Researcher: The target is a bacterial putative integron gene cassette protein: MPKIVVTPVFPILESVISRFYGQGALSPTRKHDDIWLEIEQSYELPDLRKILLELQALQSLDDNDLLNLWSKNSAYDFQAPIDARNFFKFFTRWIHSAVHVA

The starting nanobody, numbered sequentially along its chain, is: QVQLQESGGGLVQAGGSLRLSCTASGRTSRLLFMGWFRQAPGKEREFVATVFLKFGDTDYADSVKGRFTISRDNAKNTVYLQMNSLKPEDTAVYYCAASDYIPTLRAEDFDYWGQGTQVTVSS

In silico complex, binder last:
Amino acid sequence: MPKIVVTPVFPILESVISRFYGQGALSPTRKHDDIWLEIEQSYELPDLRKILLELQALQSLDDNDLLNLWSKNSAYDFQAPIDARNFFKFFTRWIHSAVHVA
Amino acid sequence: QVQLQESGGGLVQAGGSLRLSCTASGRTSRLLFMGWFRQAPGKEREFVATVFLKFGDTDYADSVKGRFTISRDNAKNTVYLQMNSLKPEDTAVYYCAASDYIPTLRAEDFDYWGQGTQVTVSS
């Protein structure tokens, strides 16, 4: 039987995570706020709005699904599912500000 | 590096209030979060409250929600913990903590620590 291809539920956000959270993205001198600023600066406002819509829709996922989304798309792991929830909570706050201040 | 200095601890009767302060100095421009942990004798250090410095969003341990308020003054690199309706079980050493990492509400995710300030709530 052929392999079933699973379409990503959050294709824009998964692409953003993969692009910015690859190997070497975090270091002693490059932290999450550096990465979030780079994301903010890498997209025009219409695309930031699409990212924000997917981040807001993530809130319906449970913590394990958030962890799986992160682990699938980044070079980094969280210790527990709640860590993924906290990451996306603050990332969403950052992108929300970028969309509504701009 | 970052240095953290707490103040405001002391002895207070149950039902009373105290306000703790924590001032950060040094290379503070990279800090994302500041907050408070506490440790009672014989217990592990536990999360109390944190604030996202850029936007002011706050989080609290369930045990202190509605009684404690964390706030910030970014111009002074200072956070405050207003503790109201204090109970004997709030007795602990309170530690200021700061992080340039996304906090998981665990002490191991905070890079910088103050020396602690004693809060004692008498019955």
């Amino acid at each position: 039987m052929p392999k079933i291809v699973v379409t990503p539920v959050f294709p824009i956000l998964e692409s953003v995570i993969s692009r910015f959270y690859g190997q070497g993205a975090l270091s002693p001198t490059r932290k999450h706020d550096d990465i979030w600023l780079e994301i903010e600066q890498s997209y025009e406002l219409p695309d930031l709005r699409k990212i924000l819509l997917e981040l807001q829709a993530l809130q319906s996922l449970d913590d394990n699904d958030l962890l799986n989304l992160w682990s699938k798309n980044s070079a980094y792991d969280f210790q527990a599912p709640i860590d993924a929830r906290n990451f996306f909570k603050f990332f969403t706050r950052w992108i929300h500000s970028a969309v509504h201040v701009a | 590096q970052v240095q953290l200095q707490e103040s405001g601890g002391g002895l207070v009767q149950a039902g009373g209030s105290l306000r703790l302060s924590c001032t950060a100095s040094g290379r503070t421009s990279r800090l994302l979060f500041m907050g408070w942990f506490r440790q009672a004798p014989g217990k592990e250090r536990e999360f109390v409250a944190t604030v996202f410095l850029k936007f002011g969003d706050t989080d609290y341990a369930d045990s202190v929600k509605g009684r404690f308020t964390i706030s910030r003054d970014n111009a002074k690199n200072t956070v405050y913990l207003q503790m109201n309706s204090l109970k004997p079980e709030d007795t602990a050493v309170y530690y200021c903590a700061a992080s340039d990492y996304i906090p998981t509400l665990r002490a191991e995710d905070f890079d910088y620590w103050g020396q602690g300030t004693q809060v004692t709530v008498s019955s």

All structures and binding effects here are computed, not measured.

What does F33->G + D100->G do? Binder F33 rests against target F90, and D100 against target K31.

Modeller: The mutant comes out far behind in the prediction, so the starting design remains the current lead. No reliable binding pose emerges. Two glycines probably remove packing and loosen the loops, though their effects can't be separated.

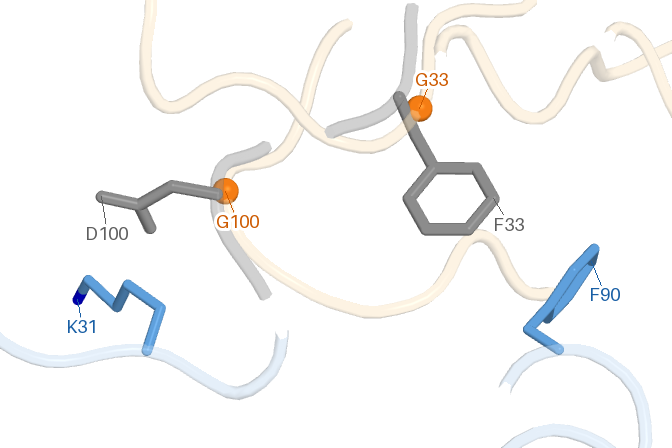
F33->G + D100->G, with old side chains gray, new ones orange, and target K31 and F90 blue. Only one of the repeated predictions is pictured each time, with dashes for its possible hydrogen bonds; the discussion ignores those that don't recur across predictions.

Researcher: What about F33->S + R106->W? F33 touches target F90, while R106 lies against target Q79, hydrogen-bonds to it and forms a salt bridge with target D83.

Modeller: This falls far behind the current lead, and the complex is too uncertain to read. Giving up both an aromatic contact and a charge pair may be the cause.

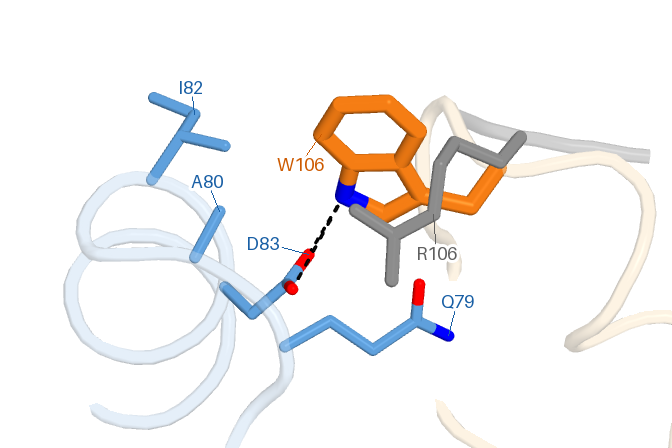
R106->W, with target Q79, A80, I82 and D83.

Researcher: And F33->K + K54->R, changing residues that meet target F90 and W94, respectively?

Modeller: It also lands far behind, without a dependable pose. Arginine keeps the charge at 54, whereas lysine at 33 would bring a charge to a hydrophobic contact. That looks harsher, but neither substitution is isolated.

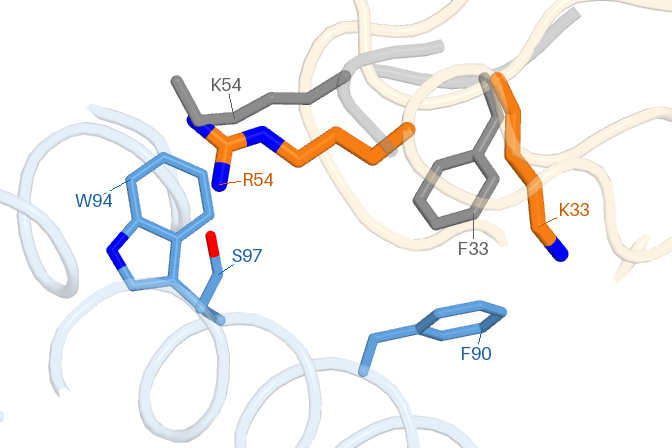
F33->K + K54->R, with target F90, W94 and S97.

Researcher: In CDR2, F52 sits against target F90 and R93. How does F52->S fare?

Modeller: The prediction puts it far behind and cannot place the binder with confidence. Serine is probably too small and polar to cover the target's ring and the arginine's hydrocarbon stem.

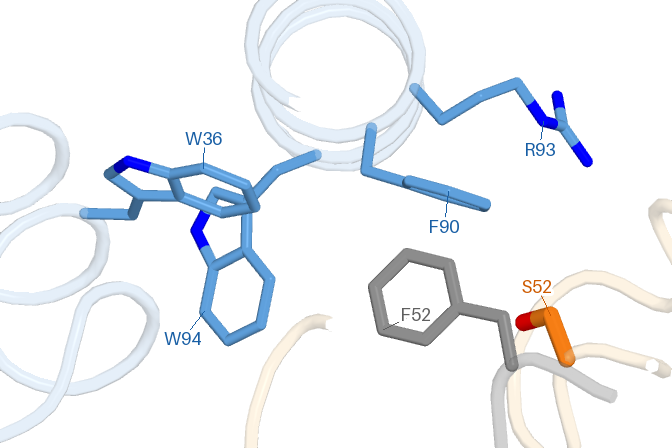
F52->S, with target W36, F90, R93 and W94.

Researcher: In CDR3, Y101 leans on target H32. What happens with Y101->E?

Modeller: It comes out ahead in the prediction and becomes the current lead. E101 lies against target K31 and forms a salt bridge with it. That charge pair likely outweighs losing the tyrosine contact and binder R106's packing against target Q79.

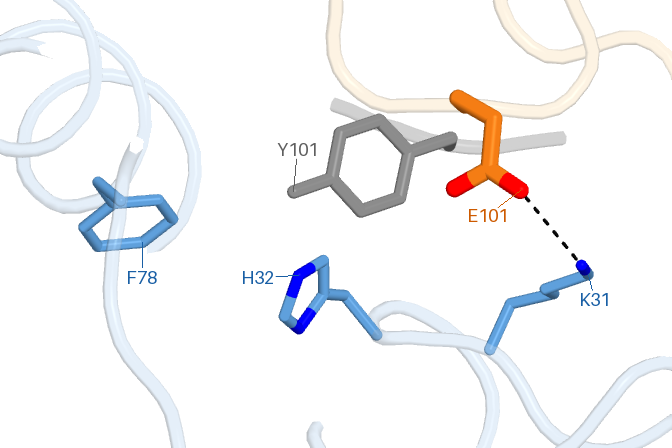
Y101->E, with target K31, H32 and F78.

Researcher: Take F55->W + R106->Y. F55 spans target R93, W94 and S97, and R106 bonds with target Q79 and D83.

Modeller: That pair ends up far behind the current lead, with no trustworthy pose. Tryptophan may crowd its site, and tyrosine cannot replace arginine's charge.

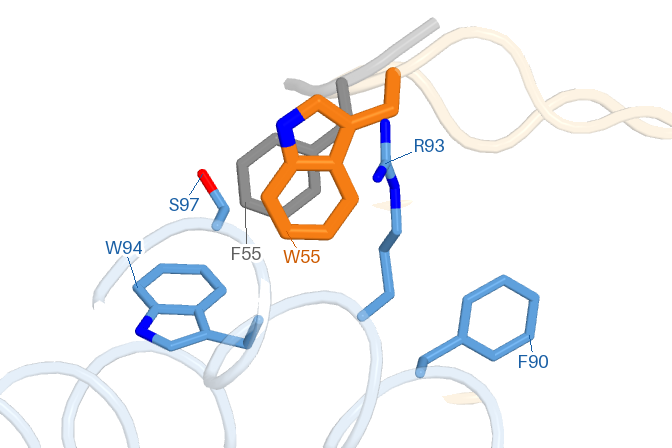
F55->W, with target F90, R93, W94 and S97.

Researcher: What of P103->I + L105->Y in CDR3? P103 only grazes target N86 and F90, and L105 makes no consistent contact.

Modeller: This mutant comes out ahead, and both substitutions join E101 in the current lead. I103 settles against target F90, and Y105 hydrogen-bonds to target K89. Two underused positions now engage the target, and either or both could explain the gain.

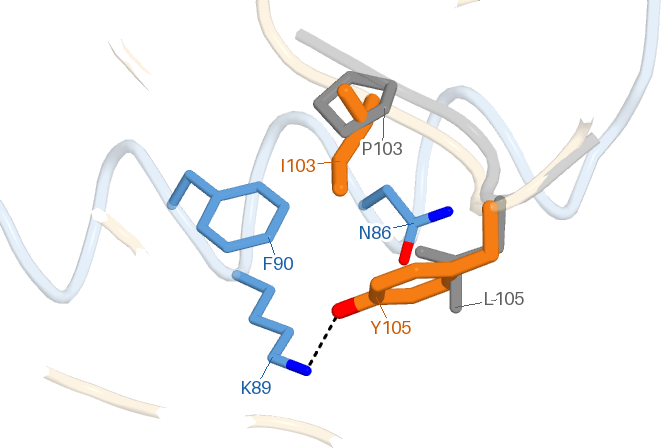
P103->I + L105->Y, with target N86, K89 and F90.

Researcher: Binder I102 nestles among target H32, W36 and F90. What does I102->P do?

Modeller: It drops behind in the prediction. Proline keeps target H32 and W36 but trades F90 for F87. Binder R30 loses its salt bridge to target D33, E101 stops packing against target K31, and binder D109 nears the like-charged target D83. Proline may reshape the loop and shift the fit.

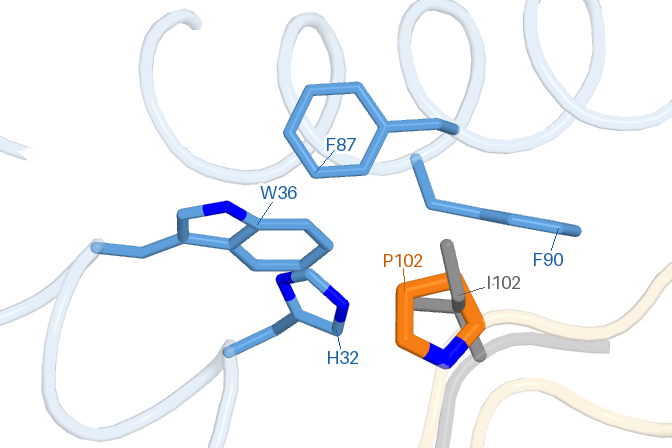
I102->P, with target H32, W36, F87 and F90.

Researcher: And D59->P in CDR2, where the aspartate forms a salt bridge with target K89?

Modeller: That comes out far behind. Proline has no lasting contact with the target, and binder D109 again approaches target D83. The lost charge pair probably matters, perhaps along with backbone strain.

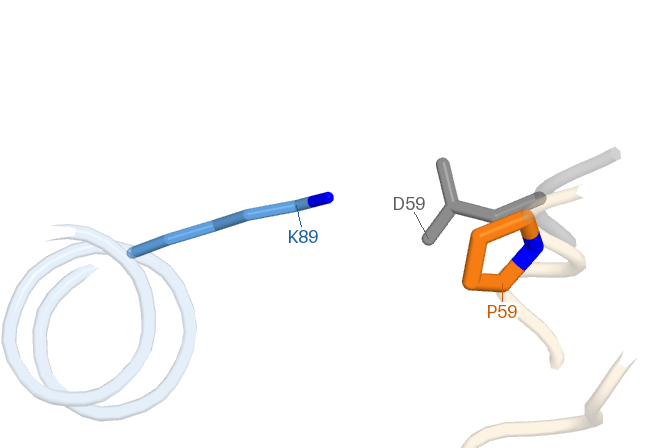
D59->P, with target K89.

Researcher: Binder D57 lies against target R93 and pairs with its charge. How does D57->E compare?

Modeller: The prediction places it behind the current lead. Glutamate still touches target R93, but the salt bridge is gone, suggesting that the extra methylene carries the charge out of position.

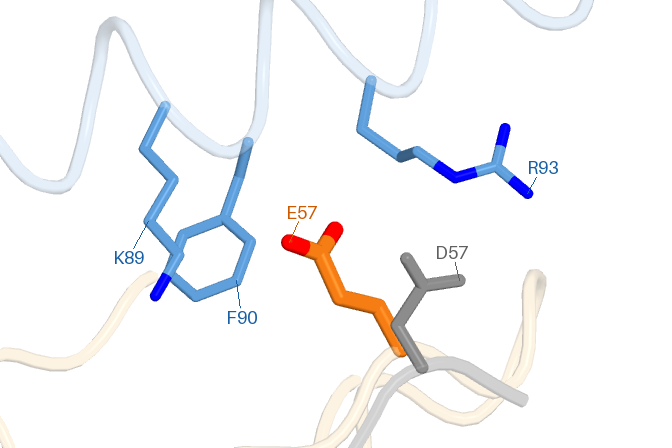
D57->E, with target K89, F90 and R93.

Researcher: What about L32->S + I102->P? L32 in CDR1 touches target D33, and I102 touches target H32, W36 and F90.

Modeller: Together they come out behind. S32 hydrogen-bonds to target D33 and binder I103 reaches target F87, but P102 lacks the contact with target F90, and Y105 loses its bond to target K89. Since the proline also trails on its own, it is the likelier cause.

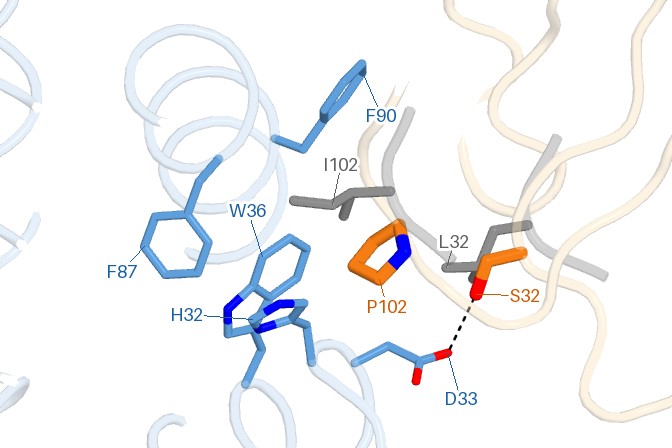
L32->S + I102->P, with target H32, D33, W36, F87 and F90.

Researcher: Consider F52->W + T104->K. F52 meets target F90 and R93, and T104 meets target D83 and N86.

Modeller: The pair moves ahead in the prediction, and the current lead takes both. W52 keeps the old contacts and adds target W94. K104 touches target D83 without a salt bridge, and binder Y105 now also rests on target N86 and F90. The larger ring plausibly covers the aromatic patch better, though the lysine may contribute.

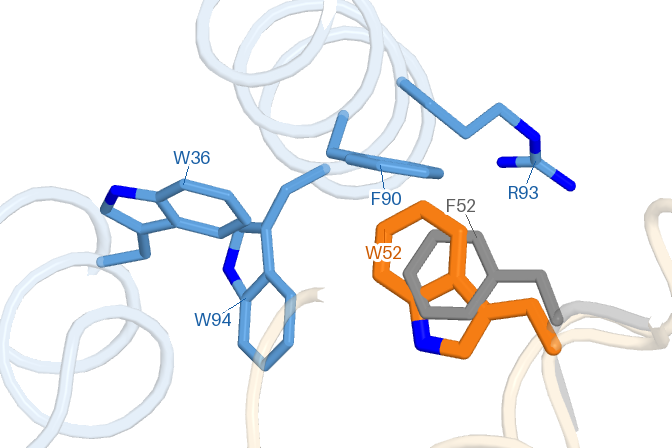
F52->W, with target W36, F90, R93 and W94.

Researcher: F110 in CDR3 has no regular contact with the target. What follows from F110->Y?

Modeller: The mutant falls far behind. Tyrosine makes no stable contact either, so the contacts don't explain it. The hydroxyl might disturb the loop's support within the nanobody.

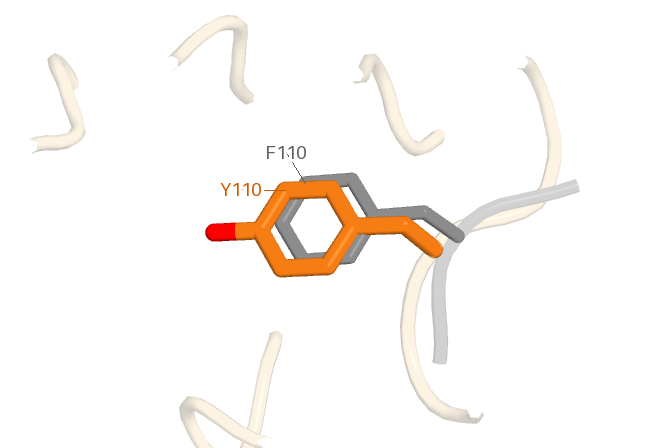
F110->Y, with no target residue near enough to draw.

Researcher: And W52->Y + I103->W? W52 covers target F90, R93 and W94, and I103 also touches that F90.

Modeller: This one finishes far behind. Y52 retains only target F90, W103 merely brushes target N86, and Y105 loses its hydrogen bond to target K89. One side chain may be too small for its site and the other too bulky.

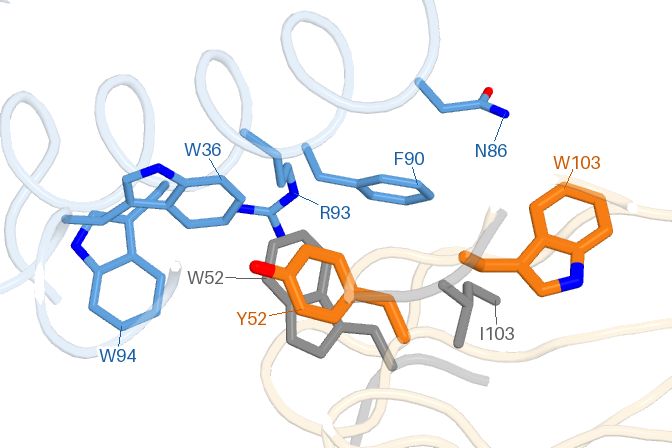
W52->Y + I103->W, with target W36, N86, F90, R93 and W94.

Researcher: How about F33->M + D57->Y, replacing the ring against target F90 and the acid paired with target R93?

Modeller: In the prediction it is far behind. M33 still touches target F90. Y57 lies along target R93 and hydrogen-bonds to its backbone and to target S97. Binder D59 picks up a salt bridge to that arginine, while F55 loses contact with it. The new bonds apparently don't make up for the original packing and charge arrangement.

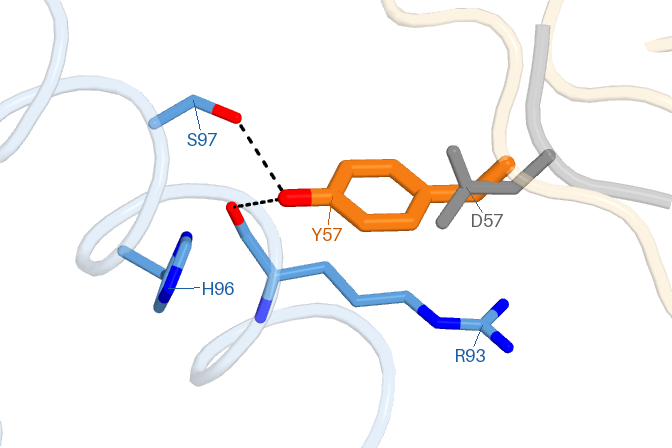
D57->Y, with target R93, H96 and S97.

Researcher: What does L32->I + I102->R give? L32 contacts target D33, and I102 now sits against target W36 and F90.

Modeller: It comes out far behind the current lead. I32 keeps its contact, but R102 finds no steady partner. Binder E101 loses both its packing and its salt bridge with target K31, and Y105 leaves target N86. A long, charged side chain probably suits this aromatic surface poorly and displaces the loop.

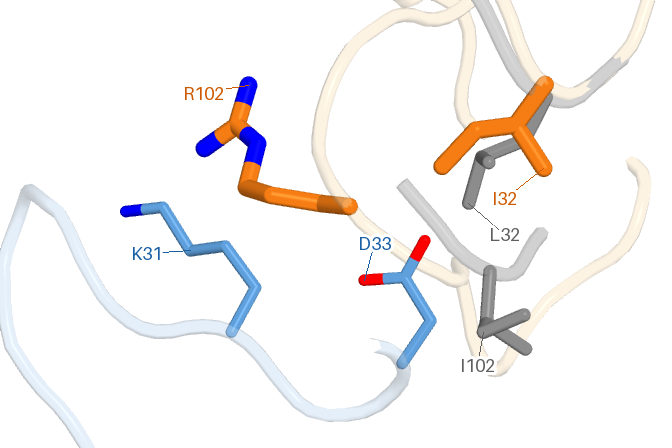
L32->I + I102->R, with the old binder laid onto the new pose beside target K31 and D33.

Researcher: And W52->H + R106->H? W52 contacts target F90, R93 and W94, and R106 pairs with target D83.

Modeller: The prediction leaves it far behind, with no convincing pose. Histidine is smaller than tryptophan and mostly uncharged, so both packing and charge pairing may suffer.

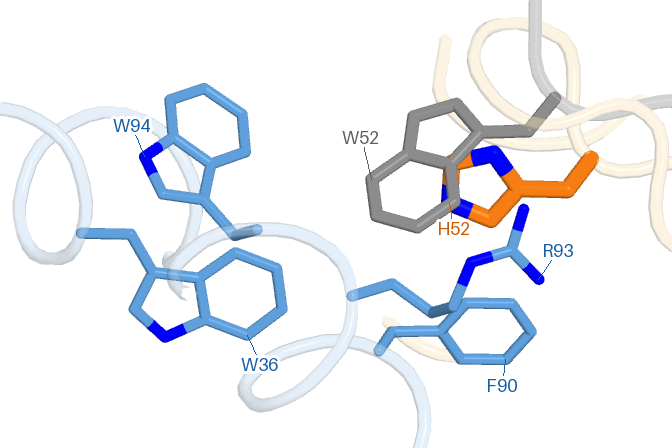
W52->H, with target W36, F90, R93 and W94.

Researcher: What about F55->Y + D57->Y? F55 rests on target R93, W94 and S97, and D57 forms its salt bridge with that arginine.

Modeller: It lands far behind, and its placement is uncertain. Every mutant that changes D57 trails, which points to the salt bridge, although the added hydroxyl at 55 could also interfere.

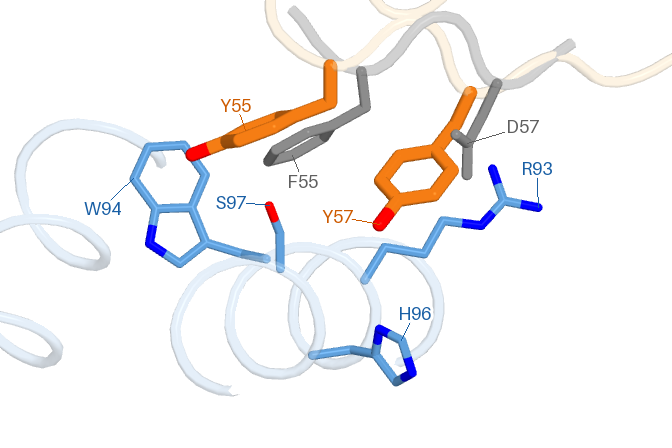
F55->Y + D57->Y, with target R93, W94, H96 and S97.

Researcher: Which design is best overall?

Modeller: The one carrying F52->W + Y101->E + P103->I + T104->K + L105->Y. It comes out far ahead of the start in the prediction, with a confidently modelled interface: QVQLQESGGGLVQAGGSLRLSCTASGRTSRLLFMGWFRQAPGKEREFVATVWLKFGDTDYADSVKGRFTISRDNAKNTVYLQMNSLKPEDTAVYYCAASDEIIKYRAEDFDYWGQGTQVTVSS

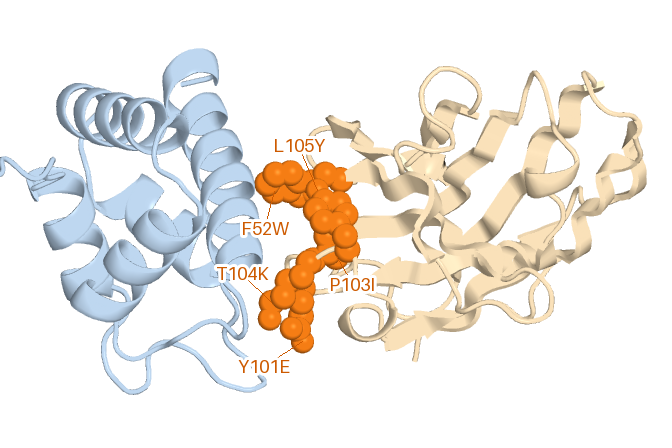
The whole final complex, with the target pale blue, the binder pale orange and side chains that differ from the start as orange spheres.

Researcher: What does this target want from a binder?

Modeller: The predictions favor hydrophobic cover for target W36, F90 and W94, supplied by aromatic binder residues F33, W52, F55 and Y105 and by isoleucines at 102 and 103. Y105 also offers a hydrogen bond to target K89. Around that core they favor complementary charges: binder R30, D57, D59, E101 and R106 pair with target D34, R93, K89, K31 and D83, respectively. Among the gains, only E101 is isolated; the others arrive in pairs.

They disfavor a small polar residue at binder position 52, a longer acid at 57, proline at 59 or 102, and tyrosine at 110, despite its lack of target contact. Paired substitutions also suggest, less firmly, keeping F33, F55 and R106 and avoiding charge at 102 or extra bulk at 103.